# Nanobody mutations against phenol hydroxylase

The target is phenol hydroxylase from Gammaproteobacteria.

Target sequence: MMVNSNVESDEPIKQAHFVHVTGILKNKFVEFDYSIGTPTLYVELVLPFKQFRQFCIKHDVEELTTEQQHEVELDKLKWRHGQLD

Starting nanobody, numbered sequentially: QVQLVESGGGLVQAGGSLRLSCAASGSISRLDVMGWYRQAPGKQRELVATIFLDSLTDYADSVKGRFTISRDNAKNTVYLQMNSLKPEDTAVYYCRHEPLGRRRGGVYWGQGTQVTVSS

Predicted starting complex, target first:
Amino acid sequence: MMVNSNVESDEPIKQAHFVHVTGILKNKFVEFDYSIGTPTLYVELVLPFKQFRQFCIKHDVEELTTEQQHEVELDKLKWRHGQLD
Amino acid sequence: QVQLVESGGGLVQAGGSLRLSCAASGSISRLDVMGWYRQAPGKQRELVATIFLDSLTDYADSVKGRFTISRDNAKNTVYLQMNSLKPEDTAVYYCRHEPLGRRRGGVYWGQGTQVTVSS
Repeated sequence: MMVNSNVESDEPIKQAHFVHVTGILKNKFVEFDYSIGTPTLYVELVLPFKQFRQFCIKHDVEELTTEQQHEVELDKLKWRHGQLD
Repeated sequence: QVQLVESGGGLVQAGGSLRLSCAASGSISRLDVMGWYRQAPGKQRELVATIFLDSLTDYADSVKGRFTISRDNAKNTVYLQMNSLKPEDTAVYYCRHEPLGRRRGGVYWGQGTQVTVSS
């Protein structure tokens, strides 16, 4: 959660855009998880490769770090198993 | 910070084959795009082939069916298999590393390897 403490700024605080590639379909499409600010709150997207590259450039995306990938995987496990515990 | 070293160039007769290698000295993410470009004397550098991950590939029309790009992520190495070589393939071949998500592009180039195809 980002709080804009500099209320006099004309520019909004830019959140990081994250991408995590999960697969390739039909040797043509890139499957990926896309999130803004919070890697665990992602949407699943599919784009042709050239549009995927343009998407990544447009949004100045970052790939998830190894630690962030682990955090996302642990969060998925909580949703799957946490209600059983 | 990543250094790219091409090898495998040389002189070959038309119809022959060569395999170029590009070894990266630093870590290359699986999400980075790797590619081969070439520049003939007096011409602009042109795209030859790109690869994403280990299977999503794109080729210039002039090399489709003759050239194959591949990568070995364990070795941080990208290859270009060049078959049925023609004199017009004569050029300096450059390896290019394109990191994910850079608007200005933090692209890296190798020093190049000369390929000369004689008739």

All structures and binding outcomes here were predicted from modeled interfaces, and none was measured.

## Trial 1: L31W/R96N

L31W/R96N left predicted binding about the same, so the parent sequence stayed. In CDR1, Trp31 kept the leucine's packing against target Glu63 and also reached Val21, without evident benefit. CDR3 position 96 made no consistent contact as either residue.

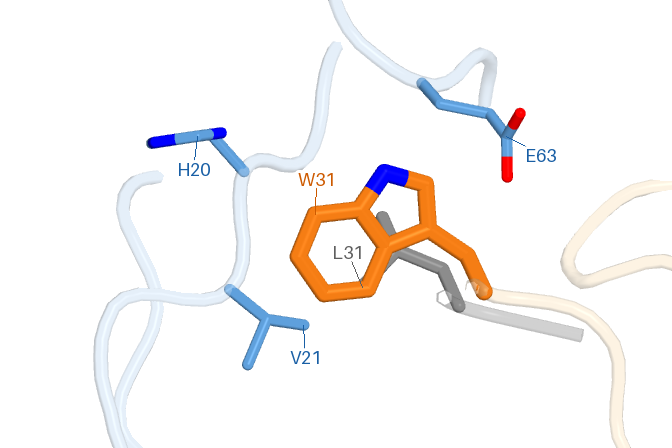
L31W near target His20, Val21 and Glu63, with the old side chain gray, the new one orange and target residues blue. Throughout, dashed lines are the polar contacts of just the one model drawn; a bond that most other predictions lack is treated as absent in the text.

## Trial 2: D58W

D58W ranked lower and was dropped. Asp58 in CDR2 had no regular target partner, and the variant could not be placed reliably, so the contacts did not explain the loss.

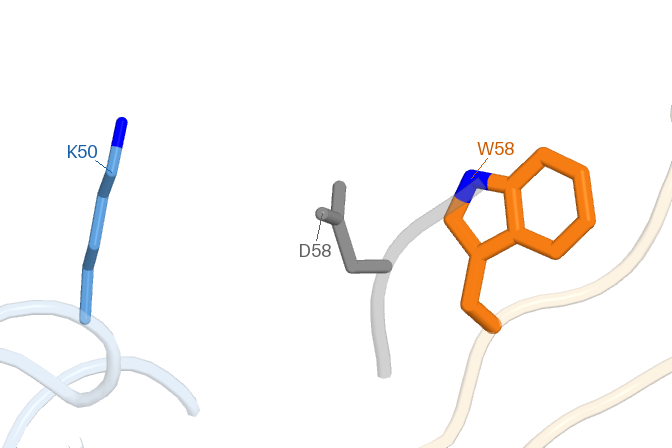
D58W near target Lys50.

## Trial 3: L53M/G101L

L53M/G101L came out ahead in the prediction and became the parent sequence. Met53 in CDR2 lay against target Val21, as leucine had. In CDR3, Gly101 had only grazed the target, whereas Leu101 packed against its Val61 and Glu62. Binder Thr57 also gained a backbone hydrogen bond to target Asn27, while binder Val33 left target Arg53. Giving position 101 a side chain plausibly helped, though neither mutation was isolated.

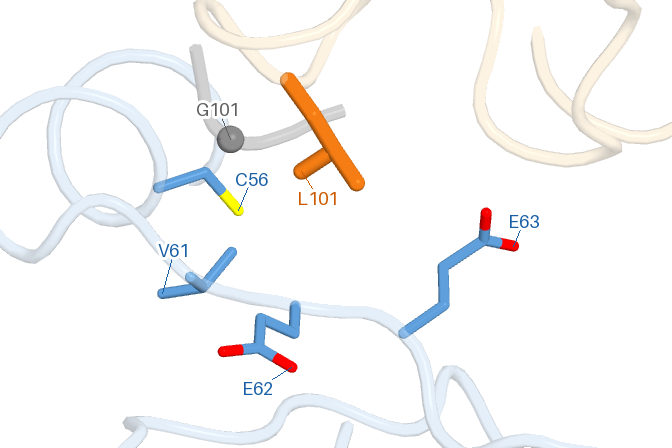
G101L beside target Cys56, Val61, Glu62 and Glu63.

## Trial 4: E98W/L101W

E98W/L101W was expected to reduce affinity sharply and was discarded. No reliable binding geometry emerged. Tryptophan could not reproduce the salt bridge from CDR3's Glu98 to target Arg53, and a second large ring may have crowded the target's Val61 loop.

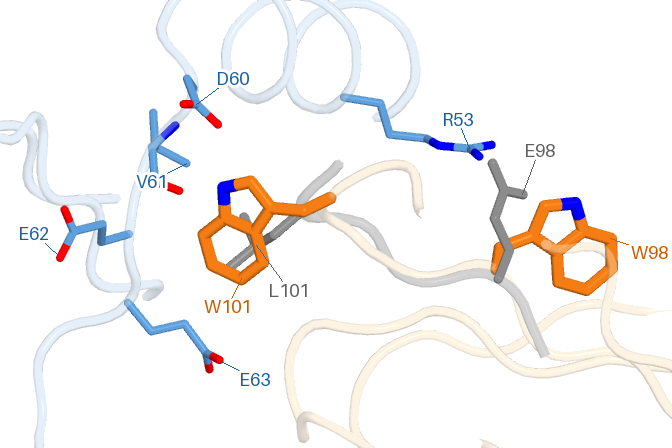
E98W/L101W overlaid on the parent pose, near target Arg53, Val61 and Glu62.

## Trial 5: L56N/R102W

Predicted binding was much weaker with L56N/R102W, which was rejected. Leu56 in CDR2 had nestled against target Ile24, Lys28 and Phe49, while Arg102 in CDR3 only brushed target Ile57. The variant's placement was uncertain, but polar asparagine probably suited that largely greasy patch poorly.

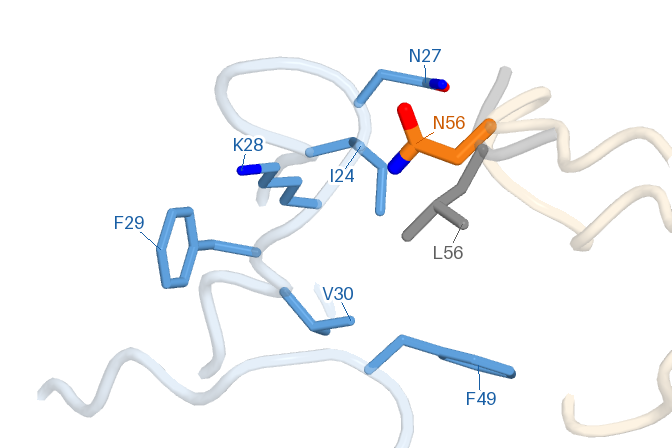
L56N overlaid on the parent pose, near target Ile24, Lys28 and Phe49.

## Trial 6: V33F/F52W

V33F/F52W came out behind in the prediction and was not kept. Phe33 in CDR1 added target Arg53 to the valine's contact with Phe49. In CDR2, the binder's Phe52 had fitted among target Ile24, Val30, Phe49 and Phe52; tryptophan lost Ile24. The larger rings may have fitted this hydrophobic surface less well.

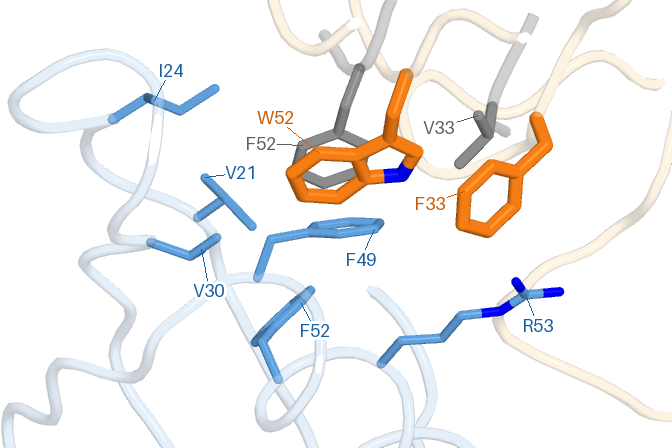
V33F/F52W near target Ile24, Val30, Phe49, Phe52 and Arg53.

## Trial 7: M53V/E98R/L100W/R102K

M53V/E98R/L100W/R102K ranked lower, leaving the parent sequence in place. The shorter Val53 lost target Val21, and Arg98 replaced the salt bridge with a positive charge beside target Arg53. In CDR3, Trp100 traded target Phe52 and Arg53 for Val61, Glu62 and Glu63, keeping Cys56. Lys102 had no lasting contact. Charge repulsion was a plausible contributor among these changes.

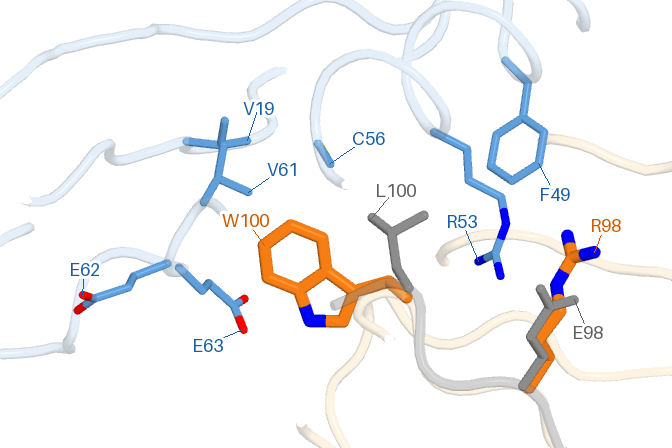
E98R/L100W near target Arg53, Cys56, Val61 and Glu63.

## Trial 8: F52Y/L100P

F52Y/L100P fell far behind in the prediction and was set aside, with no dependable pose. Tyrosine may have pushed a hydroxyl into the hydrophobic site of binder Phe52. Proline may have bent CDR3 and disrupted Leu100's packing against target Phe52, Arg53 and Cys56.

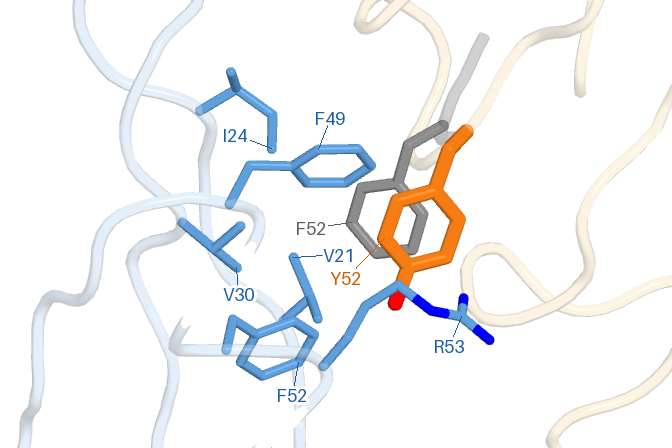
F52Y among target Ile24, Val30, Phe49 and Phe52.

## Trial 9: L101A

L101A was expected to enhance affinity greatly and became the parent sequence. Alanine still packed against target Val61 and Glu62. Meanwhile, binder Arg30 hydrogen-bonded to the backbone of target Val21, and binder Leu31 shifted from that valine to target Val19 and Phe52. A methyl group apparently sufficed at 101, and shedding bulk may have let CDR1 settle better.

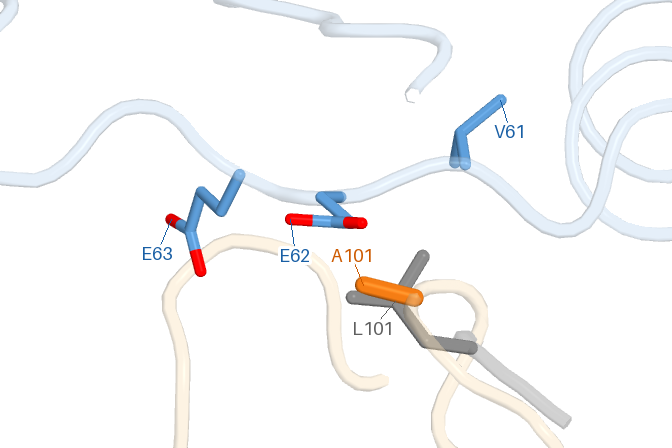
L101A beside target Val61, Glu62 and Glu63.

## Trial 10: D54E

D54E ranked about level and was not adopted. Neither acid at this CDR2 position engaged the target consistently, so extra length probably offered nothing.

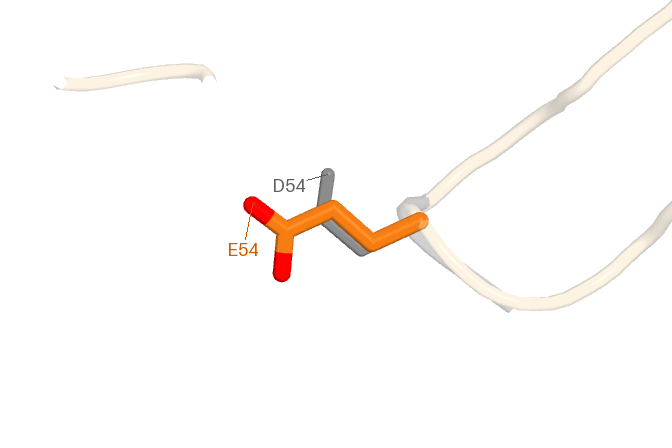
D54E, with no target residue close enough to draw.

## Trial 11: R30N/R103K

With R30N/R103K, predicted binding hardly moved, and the parent sequence stood. Asn30 in CDR1 gave up the bond to target Val21 and only skimmed Glu63. In CDR3, Arg103 had rested on target Ile57, near the like-charged Arg53; lysine did neither. Relieved repulsion may have offset the lost contacts.

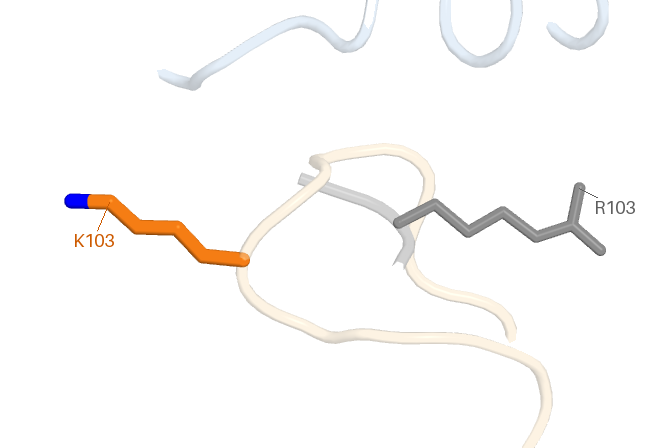
R103K with the parent overlaid on the new pose and no target residue close enough to draw.

## Trial 12: R102E/R103I

R102E/R103I ranked far lower and was discarded. In this parent sequence, Arg102 formed a salt bridge with target Glu62 and a backbone-to-backbone hydrogen bond with Val61. Neither Glu102 nor Ile103 held a target contact. Removing positive charge and adding an acid likely clashed with the acidic target loop spanning Asp60 to Glu63.

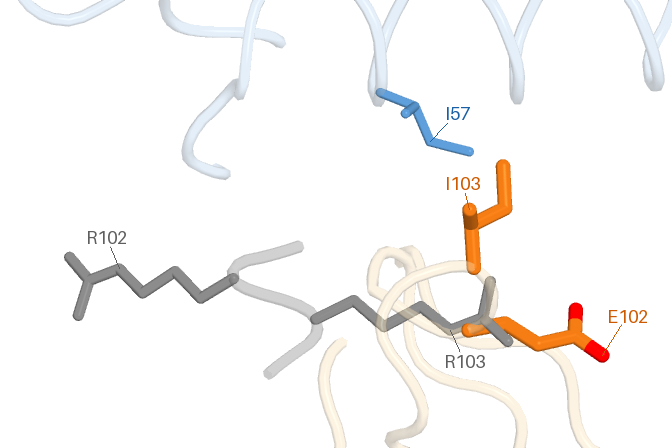
R102E/R103I near target Ile57, with the parent overlaid on the new pose.

## Trial 13: S29N/V33F/A101L/R104N

Predicted binding was far weaker for S29N/V33F/A101L/R104N, so it was dropped. Asn29 in CDR1 lost the serine's hydrogen bond to target Glu63, and Asn104 in CDR3 lost a faint touch on Asp60. Phe33 added target Arg53 and Leu101 added Glu63, but binder Leu31 slipped from target Val19 and Phe52 back to Val21. That reversed the shift seen with L101A, suggesting that bulk at 101 contributed.

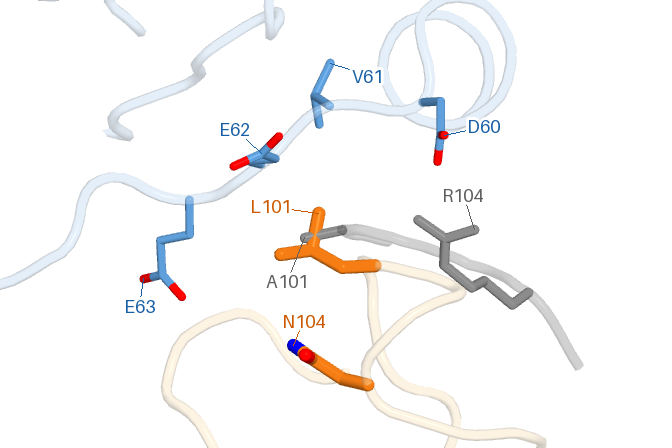
A101L/R104N near target Asp60, Val61, Glu62 and Glu63.

## Trial 14: L100I/A101G

L100I/A101G was expected to reduce affinity substantially and was rejected. Ile100 kept target Arg53 and Cys56 but lost Phe52, and Gly101 no longer packed against target Val61 and Glu62. Binder Arg102 and Arg103 gained bonds to target Asp60, which apparently could not compensate for poorer packing or a looser CDR3.

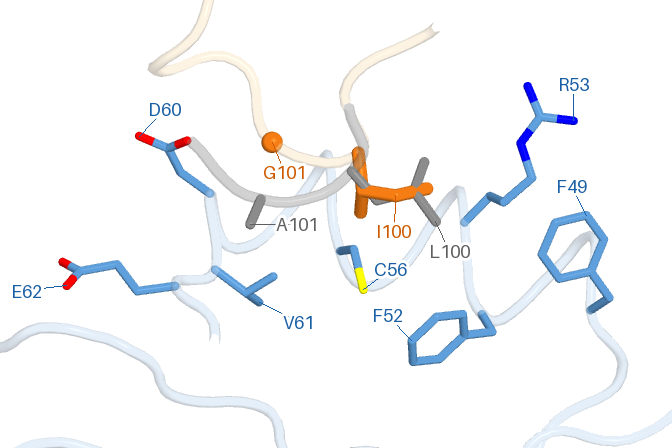
L100I/A101G near target Phe52, Arg53, Cys56 and Val61.

## Trial 15: E98D

E98D came out behind in the prediction and was not retained. Aspartate preserved the salt bridge to target Arg53 but lost the packing against it. Binder Arg102 also left target Val61 and Glu62 and approached the like-charged Arg53. The shorter acid may have pulled CDR3 out of position.

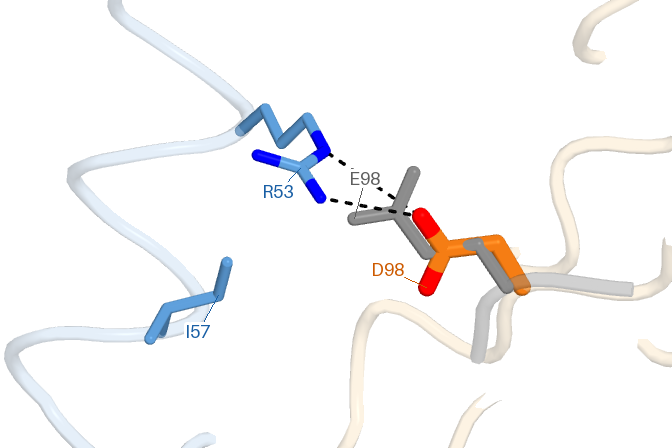
E98D near target Arg53 and Ile57.

## Trial 16: R30H/S55K

R30H/S55K ranked much lower and was abandoned. His30 lost the bond to target Val21, while Lys55 in CDR2 packed against target Ile24, which serine had only grazed. Binder Leu31 left target Val19 and Phe52, and binder Asp32 neared the like-charged target Glu63. Since Arg30 had been replaced harmlessly in trial 11, this wider rearrangement seemed the likelier cause.

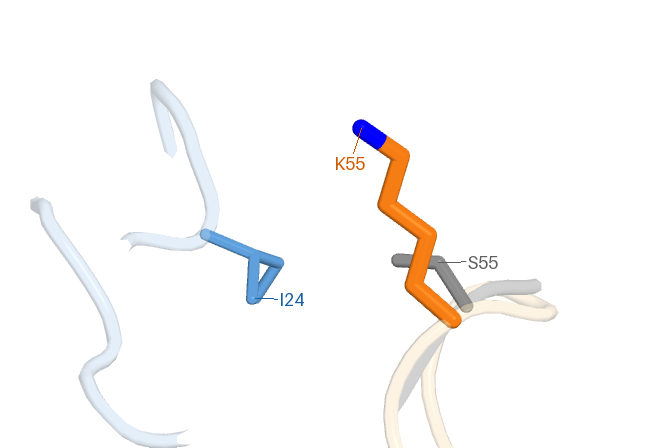
S55K beside target Ile24.

## Trial 17: R103K

R103K alone left predicted affinity essentially unchanged and was not kept. Lysine exchanged the arginine's position by target Arg53 and Ile57 for salt bridges with Asp60 and Glu62. However, binder Ala101 and Arg102 lost their contacts with target Val61, perhaps canceling the benefit.

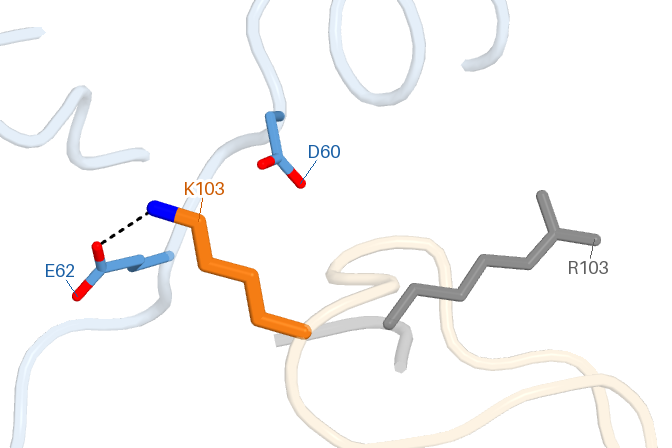
R103K beside target Asp60 and Glu62, with the parent overlaid on the new pose.

## Trial 18: R30Y/L31E/F52I/A101L

R30Y/L31E/F52I/A101L finished far behind in the prediction and was discarded. Without a trustworthy pose, the causes stayed uncertain. Glu31 put an acid where leucine had touched target Val19, Phe52 and the acidic Glu63. The other mutations removed Arg30's hydrogen-bonding side chain and the binder's aromatic ring at 52, and restored bulk at 101.

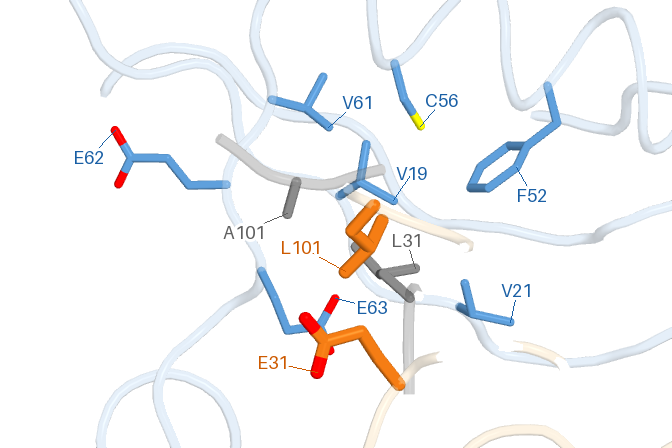
L31E/A101L near target Val19, Phe52, Val61 and Glu63.

## Trial 19: S29Y/R30N/L100H/R103K

Predicted binding was stronger with S29Y/R30N/L100H/R103K, which became the parent sequence. Tyr29 lost the serine's hydrogen bond to target Glu63, but Asn30 left target Val21 and bonded to Glu63 through both side chain and backbone. His100 moved from the leucine's site on the target helix to Val61. Lys103 hydrogen-bonded to target Asp60 and formed a salt bridge with Glu62. R30N/R103K had been neutral earlier, so the gain probably needed Tyr29, His100 or both, perhaps to position the polar contacts.

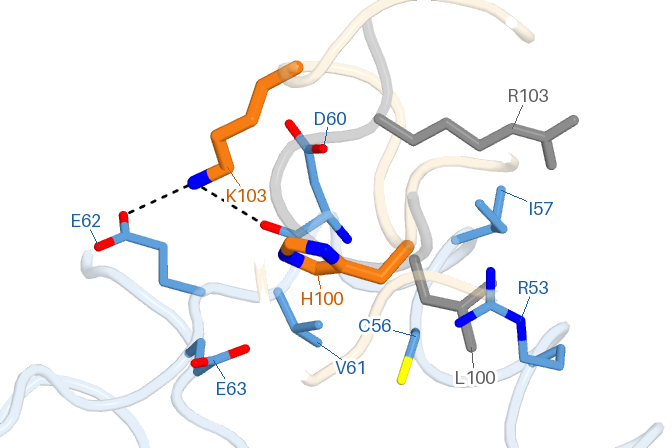
L100H/R103K near target Arg53, Asp60, Val61 and Glu62.

## What the predictions favor

The best design came from trial 19 and carried S29Y/R30N/L53M/L100H/G101A/R103K relative to the start. Its predicted binding was much stronger, with a confidently modeled interface.

Final sequence: QVQLVESGGGLVQAGGSLRLSCAASGSIYNLDVMGWYRQAPGKQRELVATIFMDSLTDYADSVKGRFTISRDNAKNTVYLQMNSLKPEDTAVYYCRHEPHARKRGGVYWGQGTQVTVSS

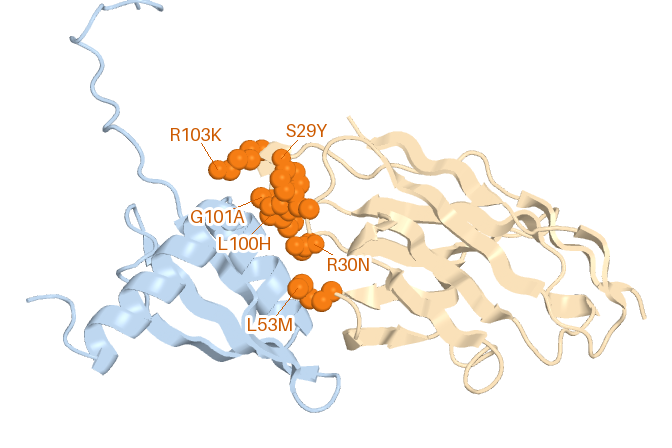
The final complex, with the target pale blue, the binder pale orange and side chains differing from the start as orange spheres.

The predictions favored hydrophobic side chains over the target's Val19, Val21, Ile24, Val30, Phe49 and Phe52, supplied by binder Leu31, Val33, Phe52, Met53 and Leu56. Opposite target Arg53, they preferred glutamate at binder position 98, even over aspartate.

The acidic target loop from Asp60 to Glu63 suited a hydrogen-bonding residue such as Asn30 and basic residues at 102 and 103. Next to them, histidine at 100 was accommodated, and alanine at 101 was strongly preferred to leucine.

The predictions disfavored bulk at 101 and acid at 102. Variants that replaced binder Phe52, enlarged Val33 or made Leu56 polar also ranked lower, although each carried other mutations. Extra contacts often brought no predicted gain when existing packing was lost.